The target was N-acetylglutamate synthase: MSTAVPNIYNNKTFRPASNSDNGEVDDTTRFHYHQDGSIVWAEYSGGSIAKGSLIATVKEDGSLDMRYHHVNTQGELMTGRCQSIPETLKDGRLRLKETWQWTSGDESSGESVLEEVRE

Starting antibody Fv, with heavy (HC) and light (LC) chains each numbered sequentially: VH: QVQLVQSGAEVKKPGASVKVSCKASGYTSTSLQINWVRQATGQGLEWMGWMDLNLGLTGYAQKFQGRVTMTRNTSISTAYMELSSLRSEDTAVYYCARLAIGGPPDSDDDLPVWGQGTTVTVSS VL: QSVLTQPPSVSAAPGQKVTISCSGSSSLPDWGIVYWYQQLPGTAPKLLIYSNNKRPSGIPDRFSGSKSGTSATLGITGLQTGDEADYYCGTLDFSGTTPVVFGGGTKLTVL

Modelled complex:
Amino acid sequence: MSTAVPNIYNNKTFRPASNSDNGEVDDTTRFHYHQDGSIVWAEYSGGSIAKGSLIATVKEDGSLDMRYHHVNTQGELMTGRCQSIPETLKDGRLRLKETWQWTSGDESSGESVLEEVRE
Amino acid sequence: QVQLVQSGAEVKKPGASVKVSCKASGYTSTSLQINWVRQATGQGLEWMGWMDLNLGLTGYAQKFQGRVTMTRNTSISTAYMELSSLRSEDTAVYYCARLAIGGPPDSDDDLPVWGQGTTVTVSS
Amino acid sequence: QSVLTQPPSVSAAPGQKVTISCSGSSSLPDWGIVYWYQQLPGTAPKLLIYSNNKRPSGIPDRFSGSKSGTSATLGITGLQTGDEADYYCGTLDFSGTTPVVFGGGTKLTVL
Repeated sequence: MSTAVPNIYNNKTFRPASNSDNGEVDDTTRFHYHQDGSIVWAEYSGGSIAKGSLIATVKEDGSLDMRYHHVNTQGELMTGRCQSIPETLKDGRLRLKETWQWTSGDESSGESVLEEVRE
Repeated sequence: QVQLVQSGAEVKKPGASVKVSCKASGYTSTSLQINWVRQATGQGLEWMGWMDLNLGLTGYAQKFQGRVTMTRNTSISTAYMELSSLRSEDTAVYYCARLAIGGPPDSDDDLPVWGQGTTVTVSS
Repeated sequence: QSVLTQPPSVSAAPGQKVTISCSGSSSLPDWGIVYWYQQLPGTAPKLLIYSNNKRPSGIPDRFSGSKSGTSATLGITGLQTGDEADYYCGTLDFSGTTPVVFGGGTKLTVL
């Protein structure tokens, strides 16, 4: 049986609400999400990130299996993987709970929370 | 204070279904995700699935695919878990919970909290 | 059954220290993140440790967590009789769904 995945990410902007100390995002970082069917992608920048890109598949529960890469403000190319679990805030905005690992550098892992912004 | 209040104990015969409710009360939660975890007597914790109450998105553990259905009524902030084709090994305490897995708690409204549990007994 | 392995029981006297291990092969990779829950007799579980080694507000610092490779450890110092409980580790299993996976649990007896 083919099942539809939720279309909850398209044209949404997210900001970090929290991140592990070994991450490169901060309060100025913005992620601009897009979705076509089961495929999600985004561009992002801000904080220690000059330019970033991610791509993911979305499952029936809305979760994302994600790969990301960016150039940081020191000029280094950073890459990683992420599992992202969505939940809804009381006001209807999305919150994304993320577990990630760098696949470059020291290959450390961490957690982050993103929240939808409406600007 | 955040609370999850569950429906009362149930006794069922094999082959029946049970529907357990979980009402979120006493809070202004910014998170509407509810998890269901069961525990048979003297056994460990077993995750059954989760639901986002606002969007109705669900994820089920593979063991329960086809037998479990999670629903909600947003006007009364209540989640439901229905388990069908009951068998004696389904006898357990069923908990609803907001878990911290997948990211740190970051406000009082996001603190992990568990319901009191609902005992379901399946016997002839 | 559980892909996260814990000892079934541990015991120690009041005031002593114990450790409880949690290990997995596929469910807890080197980069995996572990959570710990305490379940006192007759009650629902309570979060003790998140993000491998962090304590939520209200959890005393005699509870600690660590993770090295595919193995995690809950440490409890200054044991009290009120610590007698079952302890569970948990993680997200990244094998194609996002199911929460719990260890089999460890019964702590304080003698």

None of these binders was made or assayed, and all structures and binding effects are predictions.

## Mutant 1

HC N54K was paired with LC F94L. The asparagine had rested against target T88, and the phenylalanine against target Q83 and T99. The mutant scored level with the start and was set aside. The lysine still met T88, while the smaller leucine kept Q83, lost T99 and formed backbone hydrogen bonds to target K59 and Q83, possibly an even trade.

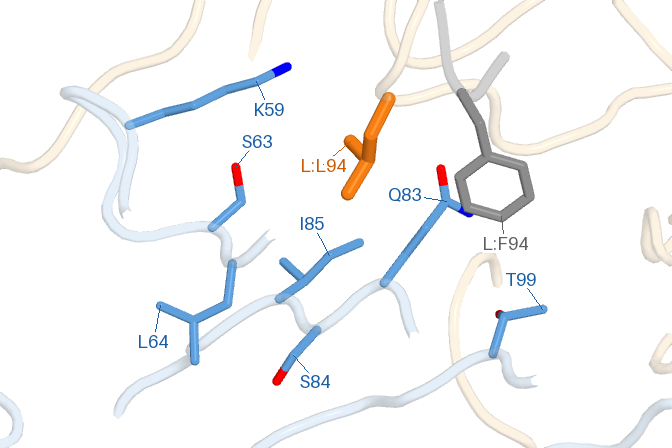
LC F94L near target K59, Q83 and T99, with the old side chain gray, the new one orange and target residues blue. Dashes in these pictures mark polar contacts in a single prediction; the text counts only contacts that most of the models share.

## Mutant 2

LC T98L replaced a CDR-L3 threonine that had no lasting contact with the target. The prediction hardly moved, so threonine stayed. Leucine did not engage the target either.

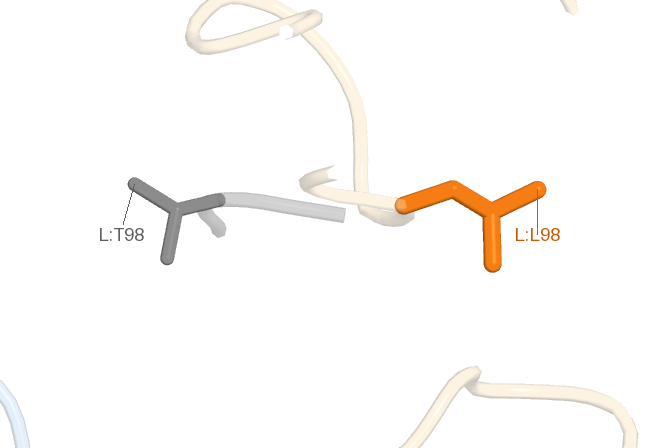
LC T98L, with the old binder overlaid on the new pose and no target residue near enough to draw.

## Mutant 3

HC N54G removed the CDR-H2 side chain lying on target T88, and LC G96S altered a position without a stable target partner. The pair scored above the start and was carried forward. Glycine only grazed T88 and serine made no lasting contact, but HC Q33 now met target E87. Glycine may have let the loop settle, although neither replacement was tried alone.

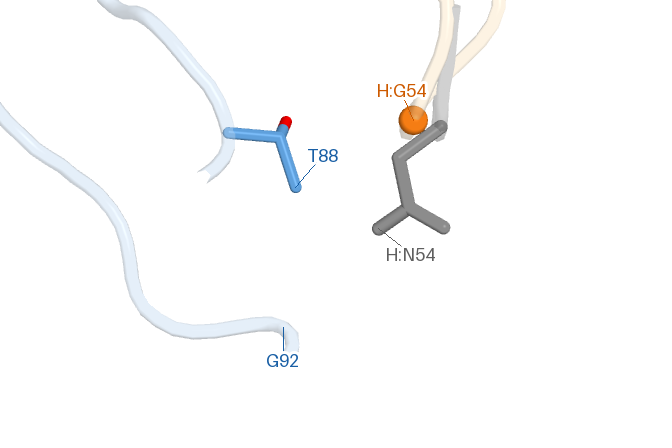
HC N54G beside target T88 and G92.

## Mutant 4

HC L57I came with LC W31M. The leucine had touched target P6 and D61, while the CDR-L1 tryptophan had covered target R81, Q83, T99, W100 and Q101. The result was a predicted loss against mutant 3, and both were dropped. Isoleucine preserved the leucine's contacts, but methionine held none of the tryptophan's, pointing to the missing ring as the likelier cause.

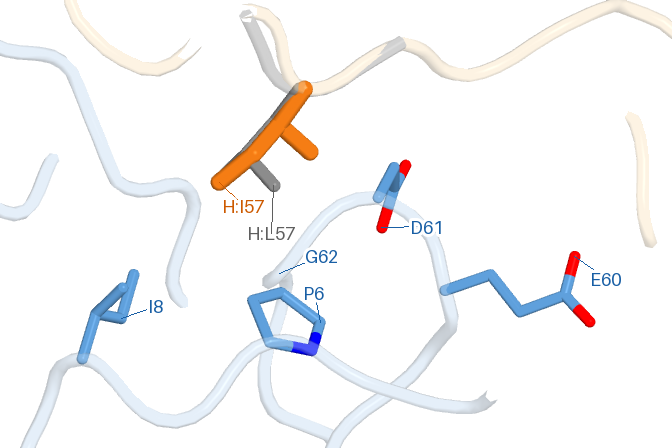
HC L57I near target P6, I8 and D61.

## Mutant 5

HC R98D reversed a charge that had paired with target E87 close to target R95 and K97. LC S51R replaced a serine hydrogen-bonded to target E111. This mutant scored below the best design so far and was discarded. Aspartate had no stable partner, whereas the new arginine formed a salt bridge with E111 and reached target S18 and N19. Losing the E87 bridge may have outweighed those additions.

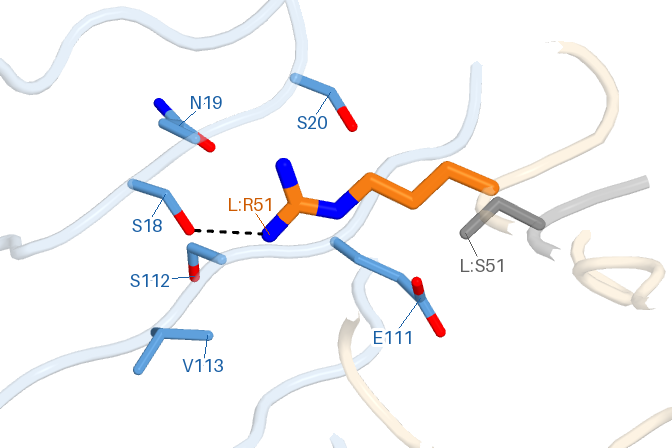
LC S51R with target S18, N19 and E111.

## Mutant 6

HC D106V replaced a CDR-H3 aspartate that sat near another acid, target E115. A predicted gain made this the best design so far. Valine nestled against target A17, R95 and V113. It probably helped both by relieving charge repulsion and by covering a small nonpolar patch.

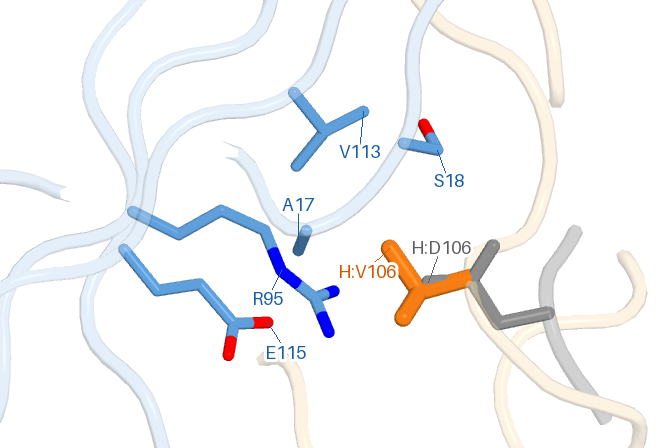
HC D106V among target A17, R95, V113 and E115.

## Mutant 7

HC D52N and HC P104I changed an aspartate that touched target E87 and hydrogen-bonded to T88, and a proline lying on target E111 and V113. The pair roughly tied with mutant 6 and was not kept. Asparagine bonded to the target P86 backbone instead, and isoleucine reached target S18 through S20 while retaining E111. HC L32 lost its hold on target T88 and L89, perhaps cancelling the new contacts.

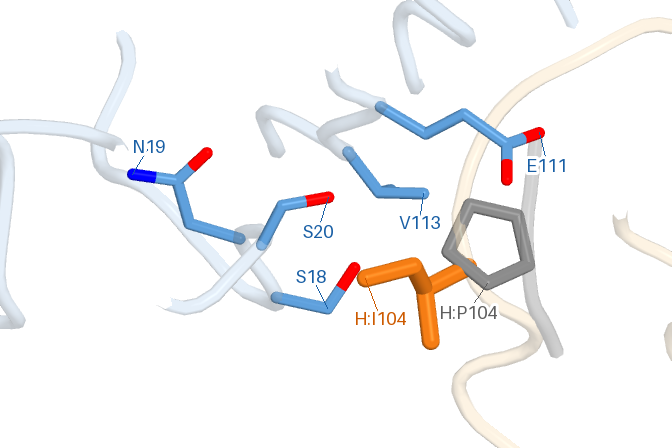
HC P104I near target S18, N19, S20 and E111.

## Mutant 8

HC G54D was combined with LC L92N. The glycine had only brushed target T88, and the leucine had leaned on target I85. Scoring below mutant 6, the pair was dropped. Aspartate added little contact, asparagine left I85, and HC L32 came away from target T88 and L89. Uncovering the nonpolar I85 was a plausible cost, as was giving up glycine's flexibility.

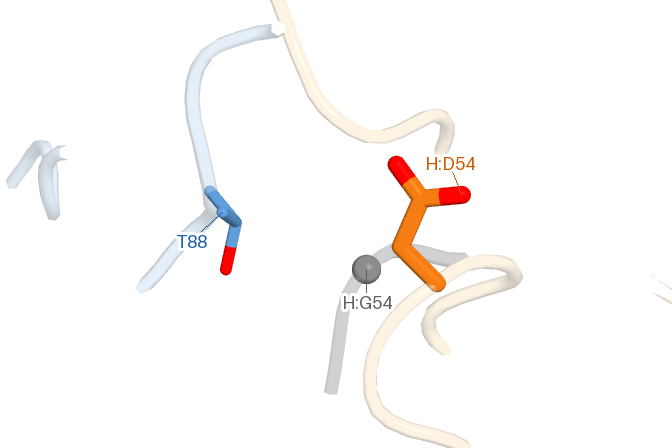
HC G54D beside target T88.

## Mutant 9

HC Y27R and HC L32Y both lay in CDR-H1, where the tyrosine had skimmed target K90 and the leucine had lain along target T88, L89 and K90. Neither gain nor loss was predicted, and mutant 6 stood. Arginine found no partner. The new tyrosine lost L89 but kept the other contacts, including a backbone hydrogen bond to T88, which may explain the tolerance.

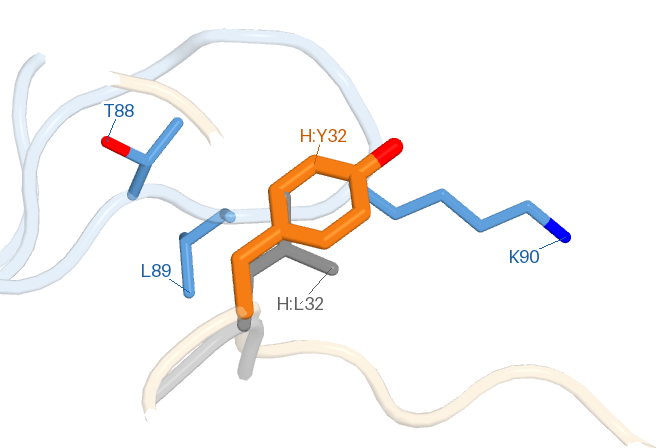
HC L32Y alongside target T88, L89 and K90.

## Mutant 10

HC L55N replaced a leucine touching target I8, and HC G103R a glycine whose backbone bonded to target E111. Together they brought a predicted loss and were rejected. Asparagine traded I8 for a hydrogen bond to target T88. Arginine paired with target E87 but sat near the positive target K97, and neighbouring CDR-H3 contacts shifted. Either that rearrangement or the lost nonpolar contact could have been responsible.

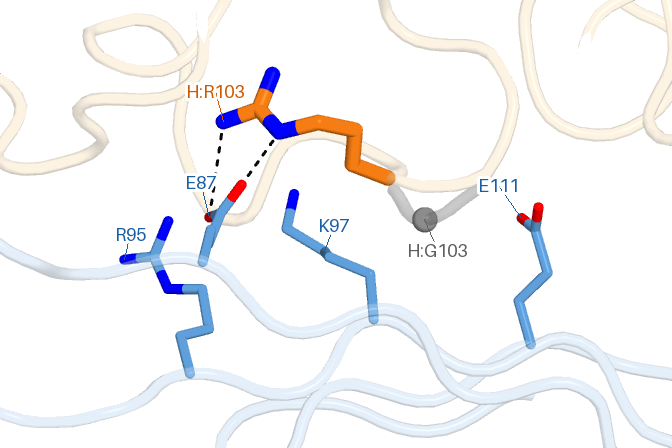
HC G103R among target E87, R95, K97 and E111.

## Mutant 11

LC W31L accompanied LC S51R. The tryptophan had spanned target R81, Q83, T99 and Q101, and the serine had bonded to target E111. The mutant scored below the best design so far, which remained mutant 6. Arginine again formed a salt bridge with E111, but leucine made no lasting contact. As in mutant 4, an aliphatic side chain seemed a poor substitute for the broad ring, though arginine may have shared the blame.

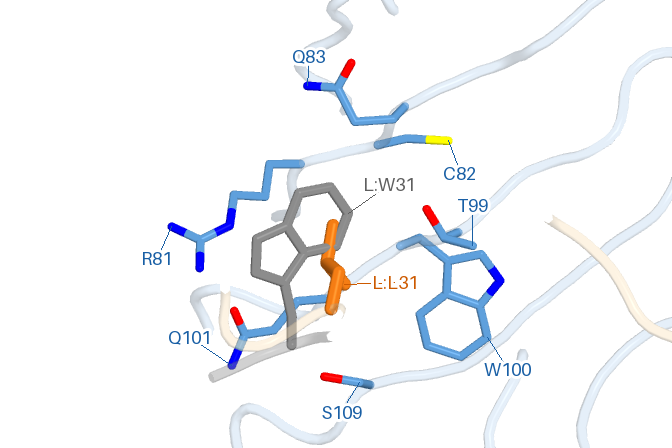
LC W31L near target R81, Q83, T99 and Q101.

## Mutant 12

LC T98V exchanged a hydroxyl for a methyl at a position still lacking stable target contact. The outcome was essentially unchanged, and threonine was retained. Like leucine earlier, valine found nothing to hold.

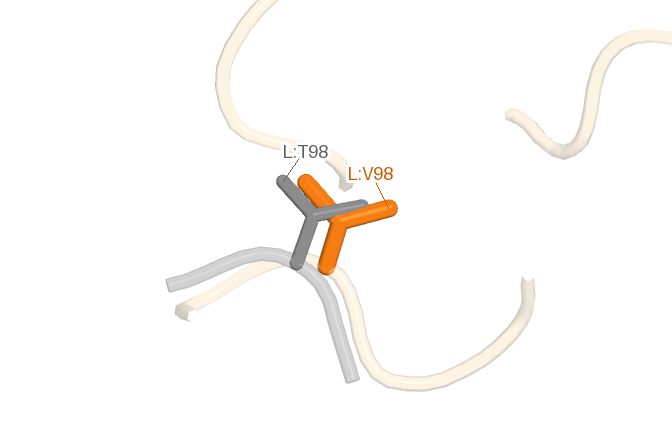
LC T98V, with no target residue close enough to show.

## Mutant 13

LC I33Y enlarged a CDR-L1 residue resting on target E111. It scored on a par with mutant 6 and was not adopted. Tyrosine touched target T99, S109, G110 and E111, with hydrogen bonds to S109 and G110. These contacts did not explain the flat result, though the cost of stripping water from polar groups might.

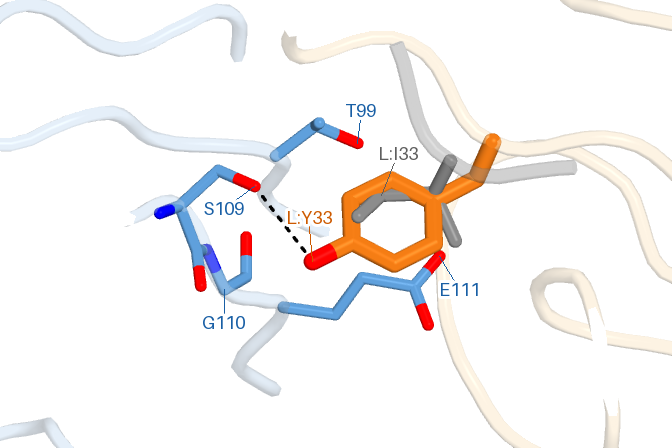
LC I33Y with target T99, S109, G110 and E111.

## Mutant 14

HC A100L and LC P99S altered CDR-H3 and CDR-L3 residues with no persistent target contacts. The pair scored above mutant 6, and both were kept. Neither new residue engaged the target, but HC P104 gained target S18 and S112, and the HC P105 backbone bonded to S18. The effect was probably indirect, through loop shape, and could not be assigned to either replacement.

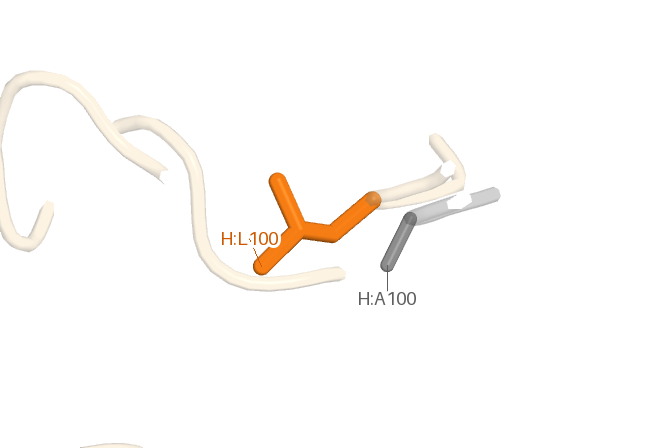
HC A100L, with no target residue within drawing range.

## Mutant 15

HC L57H and LC W31H replaced the leucine on target P6 and the tryptophan across target R81, Q83, T99 and Q101. A predicted loss left mutant 14 in place. HC H57 touched target P6 and I8, but LC H31 kept only Q101, and CDR-H3 lost contacts with target S18 and V113. The smaller ring probably covered too little surface.

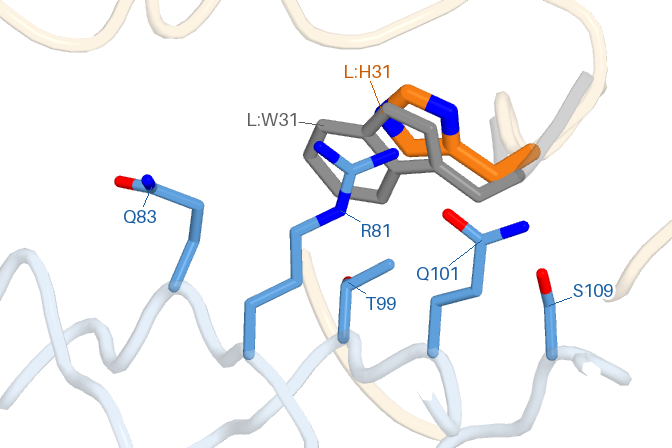
LC W31H near target R81, Q83, T99 and Q101.

## What the predictions favored

Mutant 14 was the overall best and scored far above the start. It carried HC N54G, A100L and D106V, with LC G96S and P99S.

Final sequence: VH: QVQLVQSGAEVKKPGASVKVSCKASGYTSTSLQINWVRQATGQGLEWMGWMDLGLGLTGYAQKFQGRVTMTRNTSISTAYMELSSLRSEDTAVYYCARLLIGGPPVSDDDLPVWGQGTTVTVSS VL: QSVLTQPPSVSAAPGQKVTISCSGSSSLPDWGIVYWYQQLPGTAPKLLIYSNNKRPSGIPDRFSGSKSGTSATLGITGLQTGDEADYYCGTLDFSSTTSVVFGGGTKLTVL

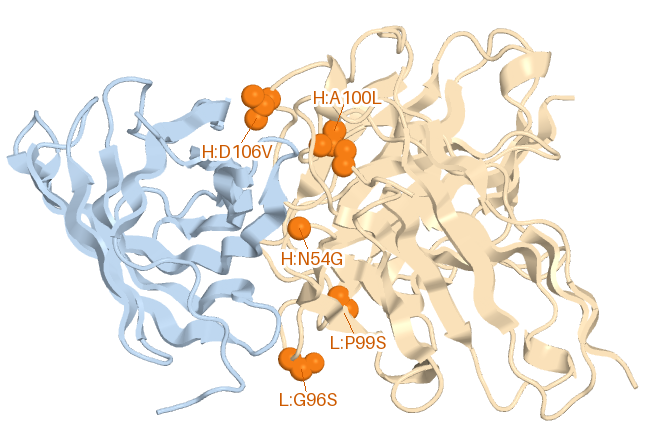
The final complex, with the target pale blue, the binder pale orange and side chains differing from the start as orange spheres.

The predictions favored a small nonpolar residue at HC 106, facing target A17, R95 and V113, the only gain traced to one replacement. They also appeared to favor a broad aromatic ring at LC 31, since every mutant lacking the tryptophan lost ground, although each carried a second replacement.

In the modelled interface, HC R98 and D110 supplied opposite charges for target E87 and R95. LC Y35, LC S51 and the HC G103 backbone hydrogen-bonded to target E111, while the backbones of HC T30, L32 and G102 paired with the target's. Leucines at HC 55 and LC 92 covered target I8 and I85.

The predictions argued against an acid near target E115 and, less certainly, against reversing the HC 98 charge, making those leucines polar or crowding HC 103. Extra contacts alone did not ensure a predicted gain, whereas some replacements away from direct contact accompanied one.